# Substitutions in a nanobody against ribosomal protein uL24

The target is the large ribosomal subunit protein uL24 from Myxococcota.

Target sequence: MMGQRLKKDDMVVVIAGRDKGAQGRVLKVMKDRERVLVEGINVVRRHTSPTPQNPEGGIIEKELPVHVSNVMIWDDSAETRTRVRYETDDEGQKTRVTVKGGKSLD

Starting nanobody, numbered sequentially along the chain: QVQLQESGGGLVQPGGSLRLSCAASGSISSINAMGWYRQVPGKERELVATILSGGGKKFADSARGRFTISRGNAKNTVYLQMNNLKPEDTAVYYCWSGLYWYSPVGTWGQGTQVTVSS

In silico complex, binder last:
């Protein structure tokens, strides 16, 4: 099965679940868990207990990681989700290129 | 504190276009999401489109393909380009700013009326 190697700052779109269709920048890649943290995606809310500093408590919102299979690269120039392929540049280094738009991501 | 200044609403024929603008001022360093909600009398406000500081976007299904959202160079201004307007797009459109597109602690603008009628 073809996987997508995501990097920090990639633009991705959610393809399944409650946030389907939403786009966000990758904040962190957790390769050992096949998870990514994406800005604005999988945001949870926690009610905090009252404290002397904040006697009414409050709501804290933060992103939680999502599985890499739930996102795809978003090619903003082609305005579509896409897979990536690899090309070798002039210096022999692999670069990621979007399949749909041919955009270099590196 | 954040203040939001909206403009660009009005009356337009079906199939027409309008461009809404919203400028944020005040404590704008805390703004991550900006966008637009709309409200028909007797109904709850519903998402139209939002954009994050990182450029990520989300649209309501009714807006997808007809509306585009962009952010100004300073990231404190948001624009909603509405094309191919339909009578069901008639509503008060509110600019909104906050941390995420679902945050209950955001700031709302005063609203601008958009009316699509022949």
């Amino acid at each position: 099965m073809m996987g997508q190697r995501l990097k920090k700052d990639d633009m991705v779109v959610v393809i399944a679940g409650r946030d389907k269709g939403a786009q966000g920048r990758v904040l962190k890649v957790m390769k050992d868990r096949e998870r990514v943290l994406v800005e604005g995606i999988n945001v949870v809310r926690r009610h905090t207990s009252p404290t002397p500093q904040n006697p009414e408590g409050g709501i804290i919102e933060k992103e939680l990681p999502v599985h890499v299979s739930n996102v795809m690269i978003w090619d903003d120039s082609a305005e579509t989700r896409t897979r990536v392929r690899y090309e070798t540049d002039d210096e022999g280094q692999k670069t990621r290129v979007t399949v749909k738009g041919g955009k270099s991501l590196d | 504190q954040v203040q939001l200044q909206e403009s660009g609403g009005g009356l337009v024929q079906p199939g027409g276009s309008l461009r809404l603008s919203c400028a944020a001022s005040g404590s704008i360093s805390s703004i991550n999401a900006m966008g637009w909600y709309r409200q028909v009398p007797g109904k709850e406000r519903e998402l139209v489109a939002t954009i994050l500081s990182g450029g990520g976007k989300k649209f309501a299904d009714s807006a997808r393909g007809r509306f585009t959202i962009s952010r100004g160079n300073a990231k404190n201004t948001v624009y909603l380009q509405m094309n191919n307007l339909k009578p069901e797009d008639t509503a008060v459109y509110y600019c909104w700013s906050g941390l995420y597109w679902y945050s209950p602690v955001g700031t709302w603008g005063q609203g601008t009326q958009v009316t699509v009628s022949s």

All structures and outcomes here come from prediction rather than measurement, and real binding may differ.

Variant 1. Asn32His + Gly56Asn + Trp101Tyr alters the starting nanobody, the first baseline. Asn32 in CDR1 hydrogen-bonds to target Glu39, and Gly56 in CDR2 grazes target Met11, Gln23 and Gly24. Trp101 in CDR3 rests on target Ala22 and Gly40, hydrogen-bonding to the latter's backbone. Predicted binding is much weaker, and no reliable complex emerges. Tyrosine may not reproduce the indole's hydrogen bond, but any of the substitutions could be responsible.

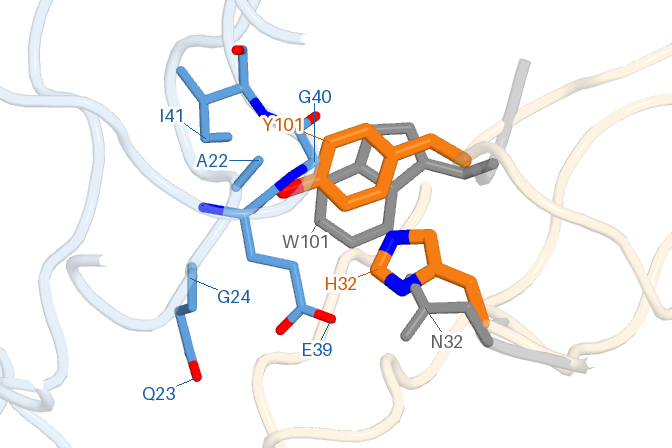
Trp101Tyr and Asn32His overlaid on the baseline pose near target Ala22, Glu39 and Gly40, with old side chains gray, new ones orange and target residues blue. Each close-up shows one of several predicted models, with close polar atoms joined by dashes; the text counts only contacts that most of the models share.

Variant 2. In Ser53Gly + Lys57Ser + Tyr100Asp, the original Ser53 brushes target Glu39 and Lys57 pairs backbone to backbone with target Gln23. Tyr100 lies against target Gly40, Val43, Glu61 and Glu63, hydrogen-bonding to the last. Computed binding goes down sharply, leaving the binder's placement uncertain. Aspartate plausibly suits this spot poorly, since it removes a ring and brings negative charge toward two glutamates.

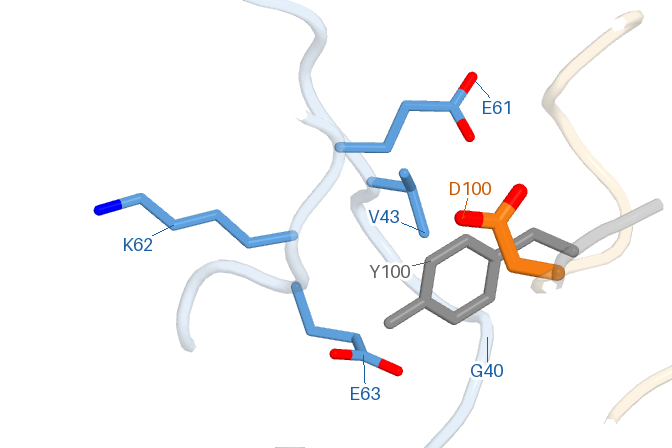
Tyr100Asp overlaid on the baseline pose beside target Val43, Glu61 and Glu63.

Variant 3. Gly55Phe + Lys57Asn + Ser103Tyr replaces a glycine that skims target Met11 and Gln23, the lysine paired with Gln23, and a serine that hydrogen-bonds to target Glu61. The variant comes out far behind in the prediction, without a dependable binding mode. Two aromatic rings may be too bulky for places that held very small residues.

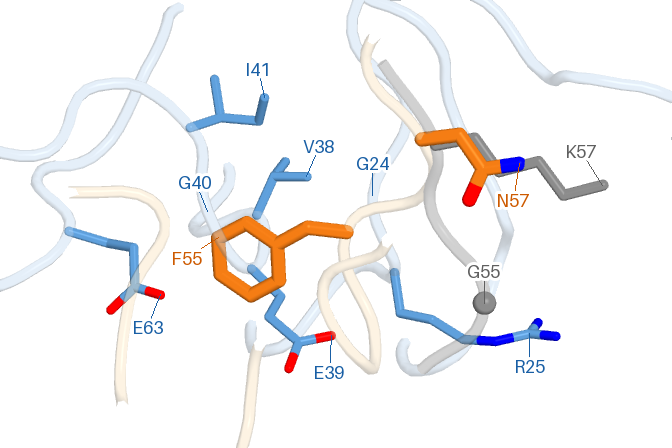
Gly55Phe and Lys57Asn overlaid on the baseline pose, with target Gly24, Arg25 and Glu39.

Variant 4. Lys58Met + Trp101Leu + Tyr102Val changes both binder residues that lean on target Ala22, along with Tyr102, whose backbone hydrogen-bonds to target Arg45. Predicted binding is greatly reduced, and the model cannot settle on a complex. Leucine cannot donate tryptophan's side-chain hydrogen bond, and β-branched valine may reshape CDR3, though neither effect is isolated.

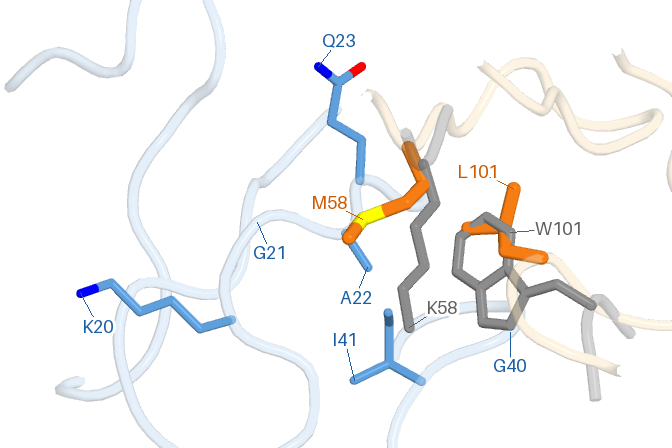
Trp101Leu and Lys58Met near target Ala22, Gln23 and Gly40.

Variant 5. Asn32Phe + Gly54Glu + Tyr102His involves the asparagine bonded to target Glu39 and two residues whose backbones bond to target arginines, Gly54 to Arg25 and Tyr102 to Arg45. Computed binding falls steeply, and no trustworthy structure results. Phenylalanine cannot keep the bond to Glu39, and the new glutamate may be repelled by that same target residue.

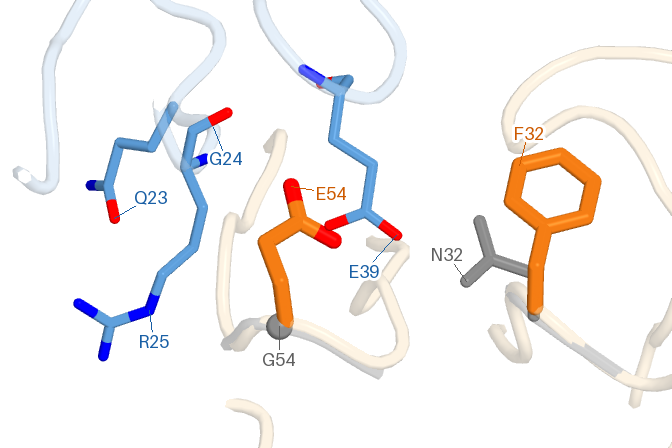
Gly54Glu and Asn32Phe overlaid on the baseline pose beside target Arg25 and Glu39.

Variant 6. Gly54Met + Tyr100Phe + Pro104Asp changes the glycine bonded to target Arg25, the tyrosine bonded to target Glu63, and a proline resting against target Arg45. Predicted binding is stronger, and all three substitutions enter the baseline. Met54 keeps the backbone bond, adds another to target Glu39, and lies along target Arg25, Leu27 and Glu39. Phe100 gives up the hydrogen bond but preserves the ring's packing, while Asp104 forms a salt bridge with Arg45. Binder Tyr102 trades its backbone bond to Arg45 for packing against Arg45 and target Glu61. Added nonpolar contact and charge pairing probably both help, although their shares are unknown.

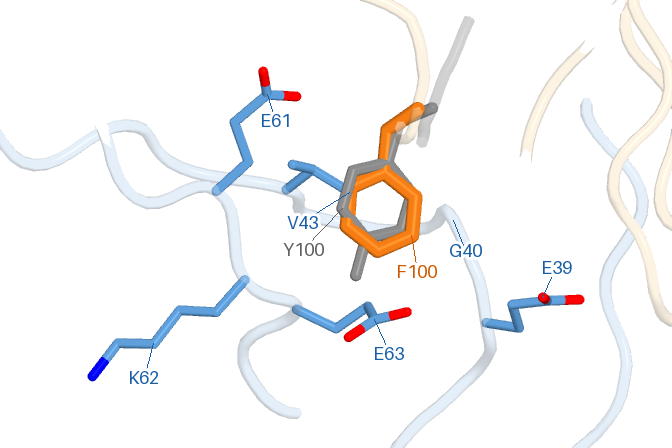
Tyr100Phe among target Gly40, Val43, Glu61 and Glu63.

Variant 7. Asn32Tyr + Trp101Arg + Val105Ser is made on the new baseline, where Asn32 only brushes target Glu39, Trp101 bonds to target Gly40, and Val105 grazes target Arg45, Ile59 and Glu61. Computed binding goes down. Tyr32 hydrogen-bonds to Glu39 and lies against it, while Ser105 makes no lasting contact. Arg101 reaches target Ile60, the Glu61 backbone and Glu63, with which it forms a salt bridge. However, binder Phe100 leaves target Gly40, Val43 and Glu61, which suggests that the new polar contacts do not repay the displaced ring.

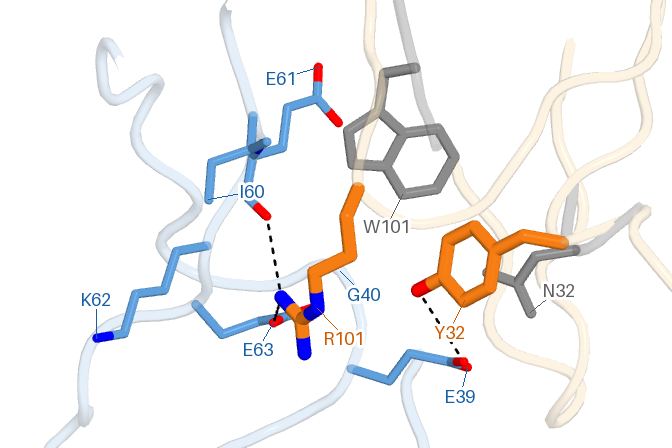
Trp101Arg and Asn32Tyr, with the old binder overlaid on the new pose, near target Glu39, Ile60 and Glu63.

Variant 8. Asn32Leu + Lys57Gln + Asp104Gln replaces the residues that respectively brush target Glu39, pair with the backbone of target Gln23, and form the salt bridge to target Arg45. Predicted binding is far weaker, with no well-defined complex. Neutral glutamine cannot supply aspartate's charge pairing, a possible contributor alongside the loss of a polar group near Glu39.

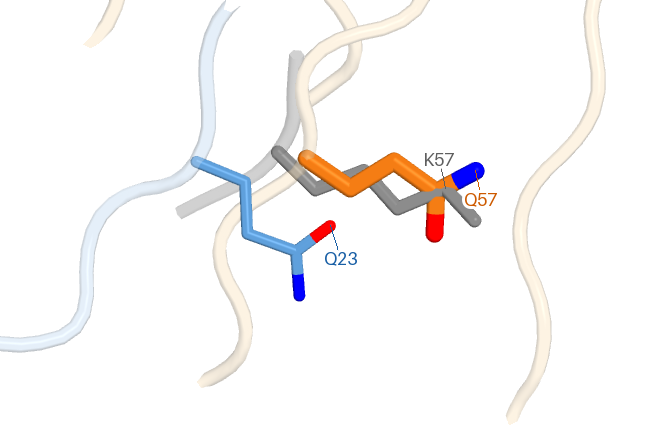
Lys57Gln beside target Gln23.

Variant 9. In Lys57Gln + Tyr102Thr + Val105Lys, the outgoing Lys57 pairs with target Gln23 and Val105 lies at the margin of the interface. Tyr102 contacts target Val43, Arg45 and Glu61 and hydrogen-bonds to the Val43 backbone. The variant comes out behind in the prediction. Gln57 retains the backbone pairing, showing that this bond does not require lysine, and Lys105 finds no steady partner. Thr102 hydrogen-bonds to Glu61 but lacks the ring's broad contact, which may account for the decline.

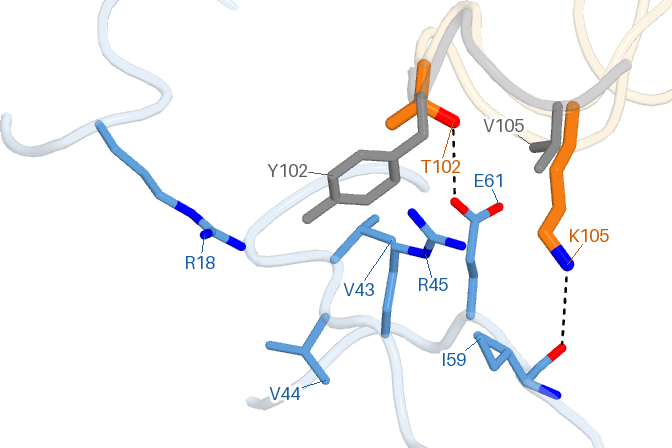
Tyr102Thr and Val105Lys near target Val43, Arg45, Ile59 and Glu61.

Variant 10. Gly55Asp + Gly56Pro + Leu99Tyr alters two CDR2 glycines lying lightly against target Met11, and a CDR3 leucine that contacts target Glu61. Predicted binding is heavily reduced, and the binder's position is unresolved. Glycine permits backbone angles that other residues disfavor, proline especially, so a distorted CDR2 turn is a reasonable guess.

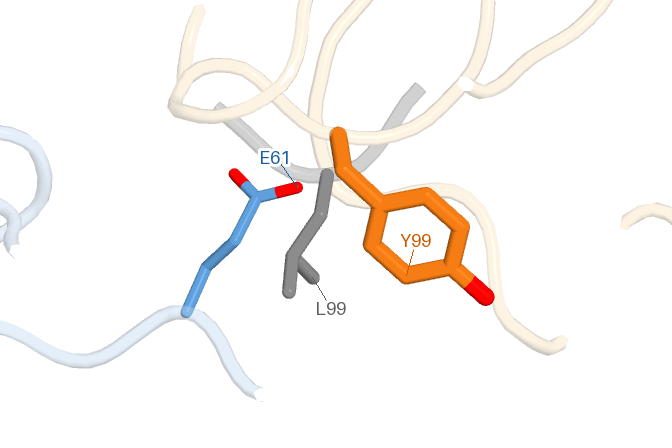
Leu99Tyr overlaid on the baseline pose beside target Glu61.

Variant 11. Leu52Asn + Met54Arg + Gly55Ile is confined to CDR2. Leu52 rests on target Glu39, Met54 spans target Arg25, Leu27 and Glu39, and Gly55 skims target Met11. Computed binding drops a long way, and no credible complex is found. The variant removes two nonpolar side chains from the interface and puts positive charge near Arg25, either of which could hurt.

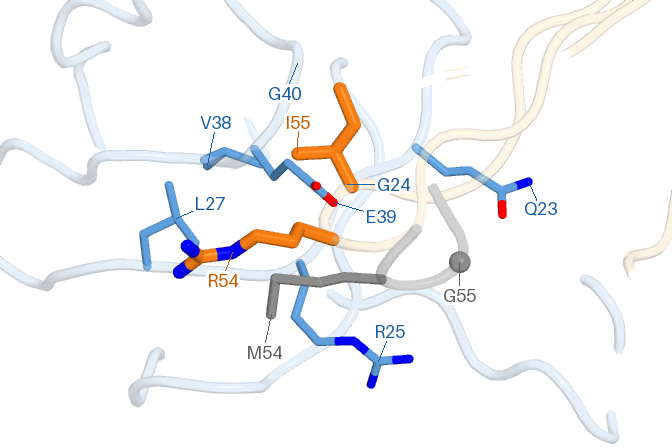
Met54Arg and Gly55Ile overlaid on the baseline pose near target Arg25, Leu27 and Glu39.

Variant 12. Gly56Phe + Phe100Tyr + Tyr102Ser changes the glycine near target Gln23 and both CDR3 rings that contact target Val43 and Glu61. The variant finishes well behind in the prediction, with its placement in doubt. Tyr100 was compatible with a complex in the starting design, so suspicion falls more on bulk at position 56 or the missing ring at 102.

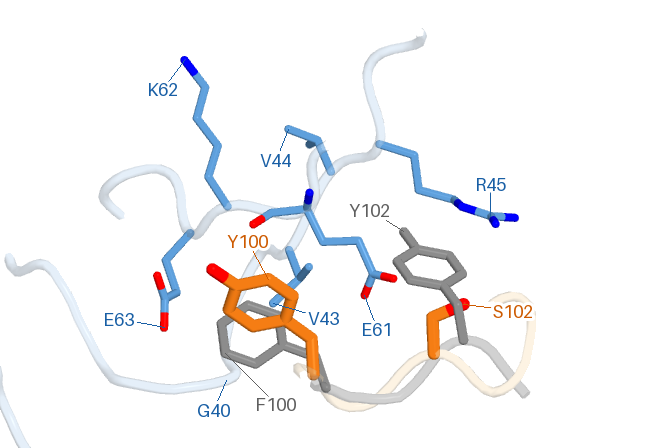
Phe100Tyr and Tyr102Ser overlaid on the baseline pose near target Val43, Arg45 and Glu63.

Variant 13. Ser53His + Gly56Glu + Phe100Tyr replaces a serine that now hydrogen-bonds to target Glu39, the glycine near target Gln23, and the phenylalanine on target Val43. Predicted binding is much weaker, and no binding mode stands out. Histidine may be too large to reproduce serine's short bond, and glutamate may strain the glycine-rich turn.

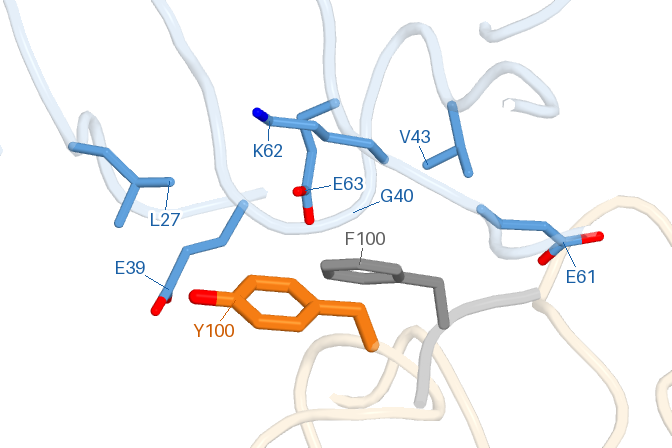
Phe100Tyr with target Gly40, Val43, Glu61 and Glu63.

Variant 14. Leu52Arg + Lys58Arg + Leu99Pro changes residues that lie against target Glu39, Ala22 and Glu61, respectively. Computed binding goes down markedly. Arg52 nevertheless forms salt bridges with target Glu39, Glu61 and Glu63, and Arg58 forms one with target Asp19. Pro99 hardly reaches Glu61, while binder Phe100 shifts to target Ile60, abandoning Gly40, Val43 and Glu63. As in variant 7, new salt bridges accompany a displaced ring, suggesting that they are a poor exchange for its packing.

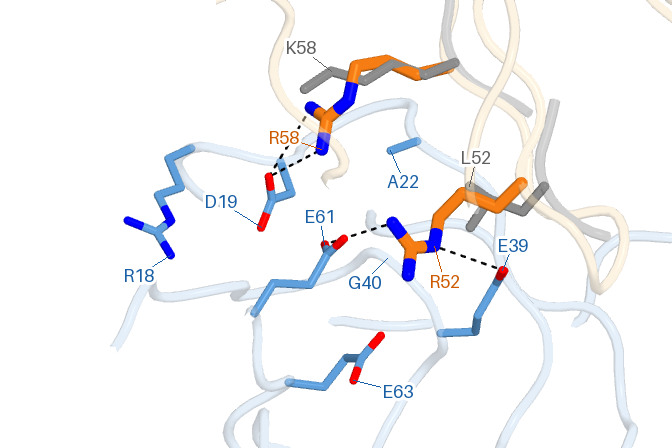
Leu52Arg and Lys58Arg with target Asp19, Ala22, Glu39, Glu61 and Glu63.

Variant 15. Leu52Asn + Phe100Tyr + Tyr102Arg alters the leucine on target Glu39 and the two rings against target Val43. Predicted binding is severely reduced, with no dependable structure to inspect. Arginine at 102 could be repelled by target Arg45, and asparagine offers less nonpolar surface than leucine. Phe100Tyr again has companions, so its own effect remains unknown.

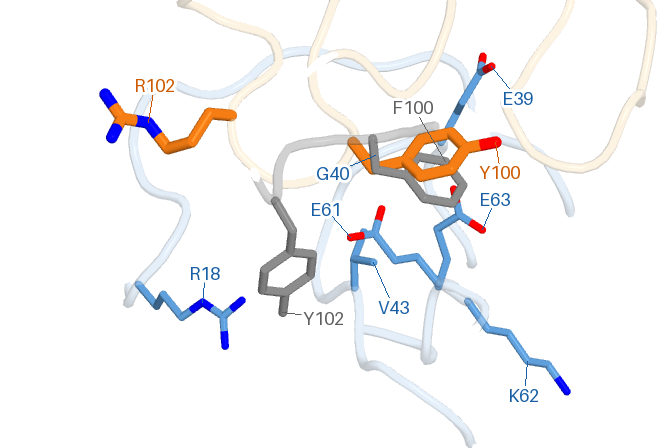
Phe100Tyr and Tyr102Arg near target Arg18, Val43, Glu61 and Glu63.

Variant 16. Gly55Phe + Tyr102Val + Asp104Glu changes the glycine near target Met11, the tyrosine spanning target Val43, Arg45 and Glu61, and the aspartate paired with Arg45. Computed binding falls greatly, and the complex is poorly defined. Glutamate preserves the charge, so the other two substitutions, each present in an earlier losing variant, seem likelier causes.

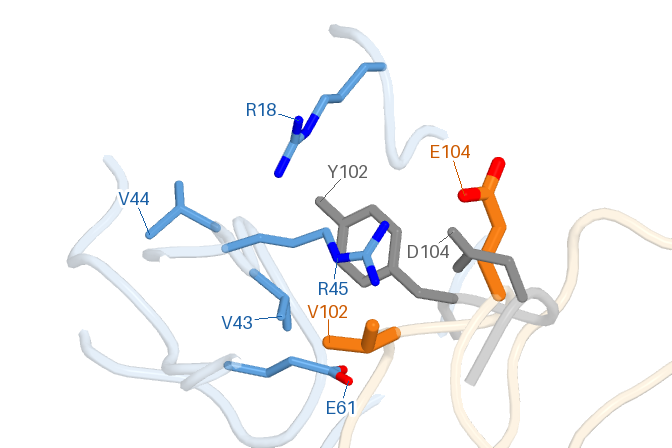
Tyr102Val and Asp104Glu overlaid on the baseline pose near target Val43, Arg45 and Glu61.

Variant 17. Leu99Lys + Trp101Pro + Val105Arg lies wholly in CDR3. Leu99 contacts target Glu61, Trp101 rests on and bonds to target Gly40, and Val105 grazes target Arg45, Ile59 and Glu61. Predicted binding is improved, and this variant becomes the baseline. Pro101 still sits on Gly40 without the hydrogen bond, while Lys99 and Arg105 touch the target only lightly. Binder Ser103 regains its bond to Glu61 and Lys57 adds one to target Gln23, but Phe100 loses Gly40 and Tyr102 leaves Arg45 and Glu61. These contacts do not clearly explain the gain. Proline may stiffen the loop, and the positive charges may complement Glu61 from a distance.

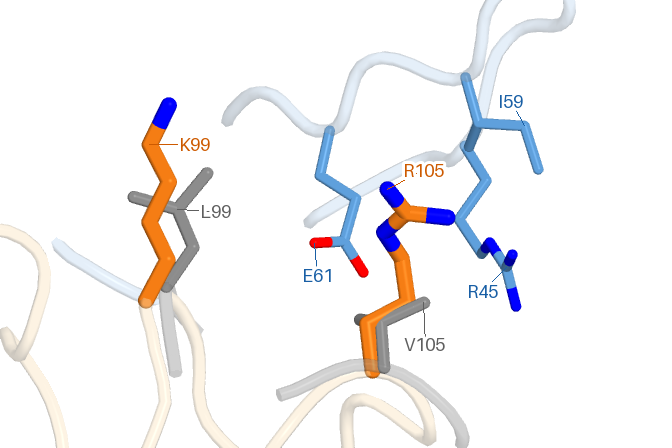
Val105Arg and Leu99Lys near target Arg45, Ile59 and Glu61.

Variant 18. Gly55Ser + Gly56Thr + Tyr102Phe replaces the glycines beside target Met11 and Gln23, and a tyrosine that now merely brushes target Asp19 and Ala22. The variant comes out far behind in the prediction and has no reliable placement. So little direct contact is at stake that altered loop shape, perhaps from losing both glycines, seems the more plausible cause.

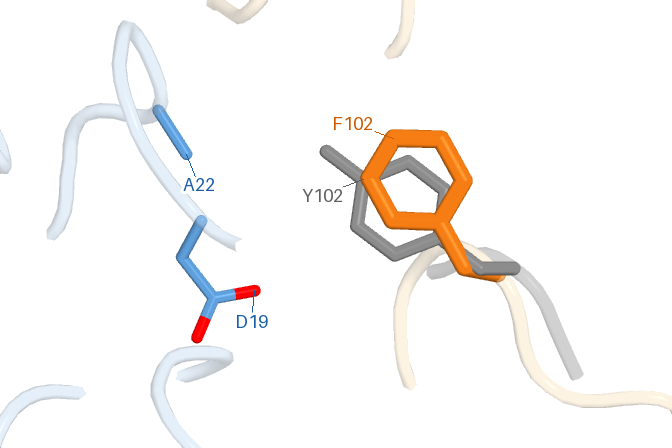
Tyr102Phe overlaid on the baseline pose near target Asp19 and Ala22.

Variant 19. Leu52Phe + Ser53Thr + Lys57Arg changes the leucine resting on target Glu39, the serine hydrogen-bonded to it, and the lysine bonded to target Gln23. Predicted binding is much weaker, and the model gives no convincing complex. Each replacement keeps the general chemistry but is larger, so CDR2 may have little room to spare.

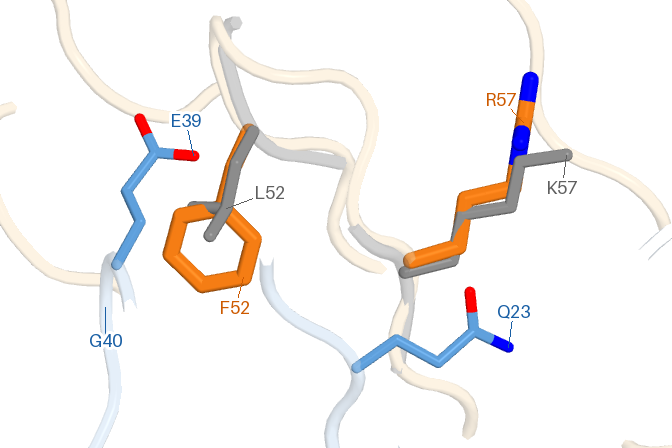
Leu52Phe and Lys57Arg overlaid on the baseline pose near target Gln23, Glu39 and Gly40.

The best design overall is variant 17, which carries Gly54Met + Leu99Lys + Tyr100Phe + Trp101Pro + Pro104Asp + Val105Arg. Its predicted binding is far stronger than that of the starting nanobody, although confidence in the modelled interface is only moderate.

Final sequence: QVQLQESGGGLVQPGGSLRLSCAASGSISSINAMGWYRQVPGKERELVATILSMGGKKFADSARGRFTISRGNAKNTVYLQMNNLKPEDTAVYYCWSGKFPYSDRGTWGQGTQVTVSS

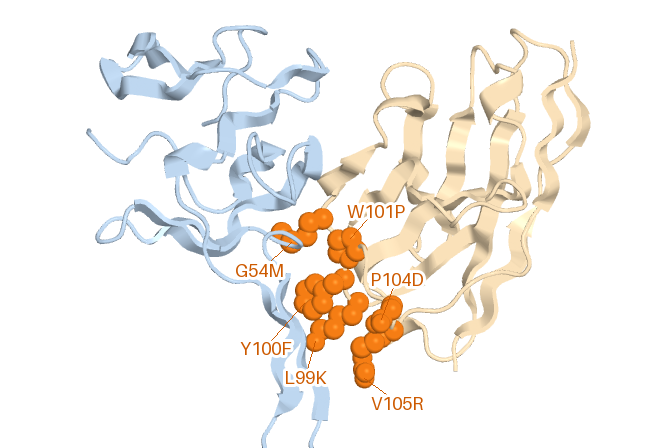
The final complex, with the target pale blue, the binder pale orange and side chains that differ from the start as orange spheres.

The predictions favor a binder that surrounds the target's Glu39–Gly40 loop and extends onto the neighboring strands. Target Glu39 takes hydrogen bonds from small polar residues, Asn32 and Ser53, and nonpolar contact from Leu52 and Met54. The backbones of binder Met54 and Lys57 bond to target Arg25 and Gln23, and Lys58 rests on target Ala22. In CDR3, the favored arrangement has the Phe100 ring across target Val43 and Glu61 through Glu63, a compact Pro101 on target Gly40, the Ser103 hydroxyl at Glu61, and a negative Asp104 opposite target Arg45. Positive residues are accommodated at the peripheral binder positions 99 and 105.

The predictions disfavor enlarging CDR2 residues 52 and 53, or gaining salt bridges at the cost of the Phe100 packing. Every variant that replaces binder Gly55, Gly56 or Tyr102 also has weaker computed binding, so slight contact with the target is no assurance that a residue is free to change. Because the substitutions always come in groups, these preferences remain inferences about individual positions.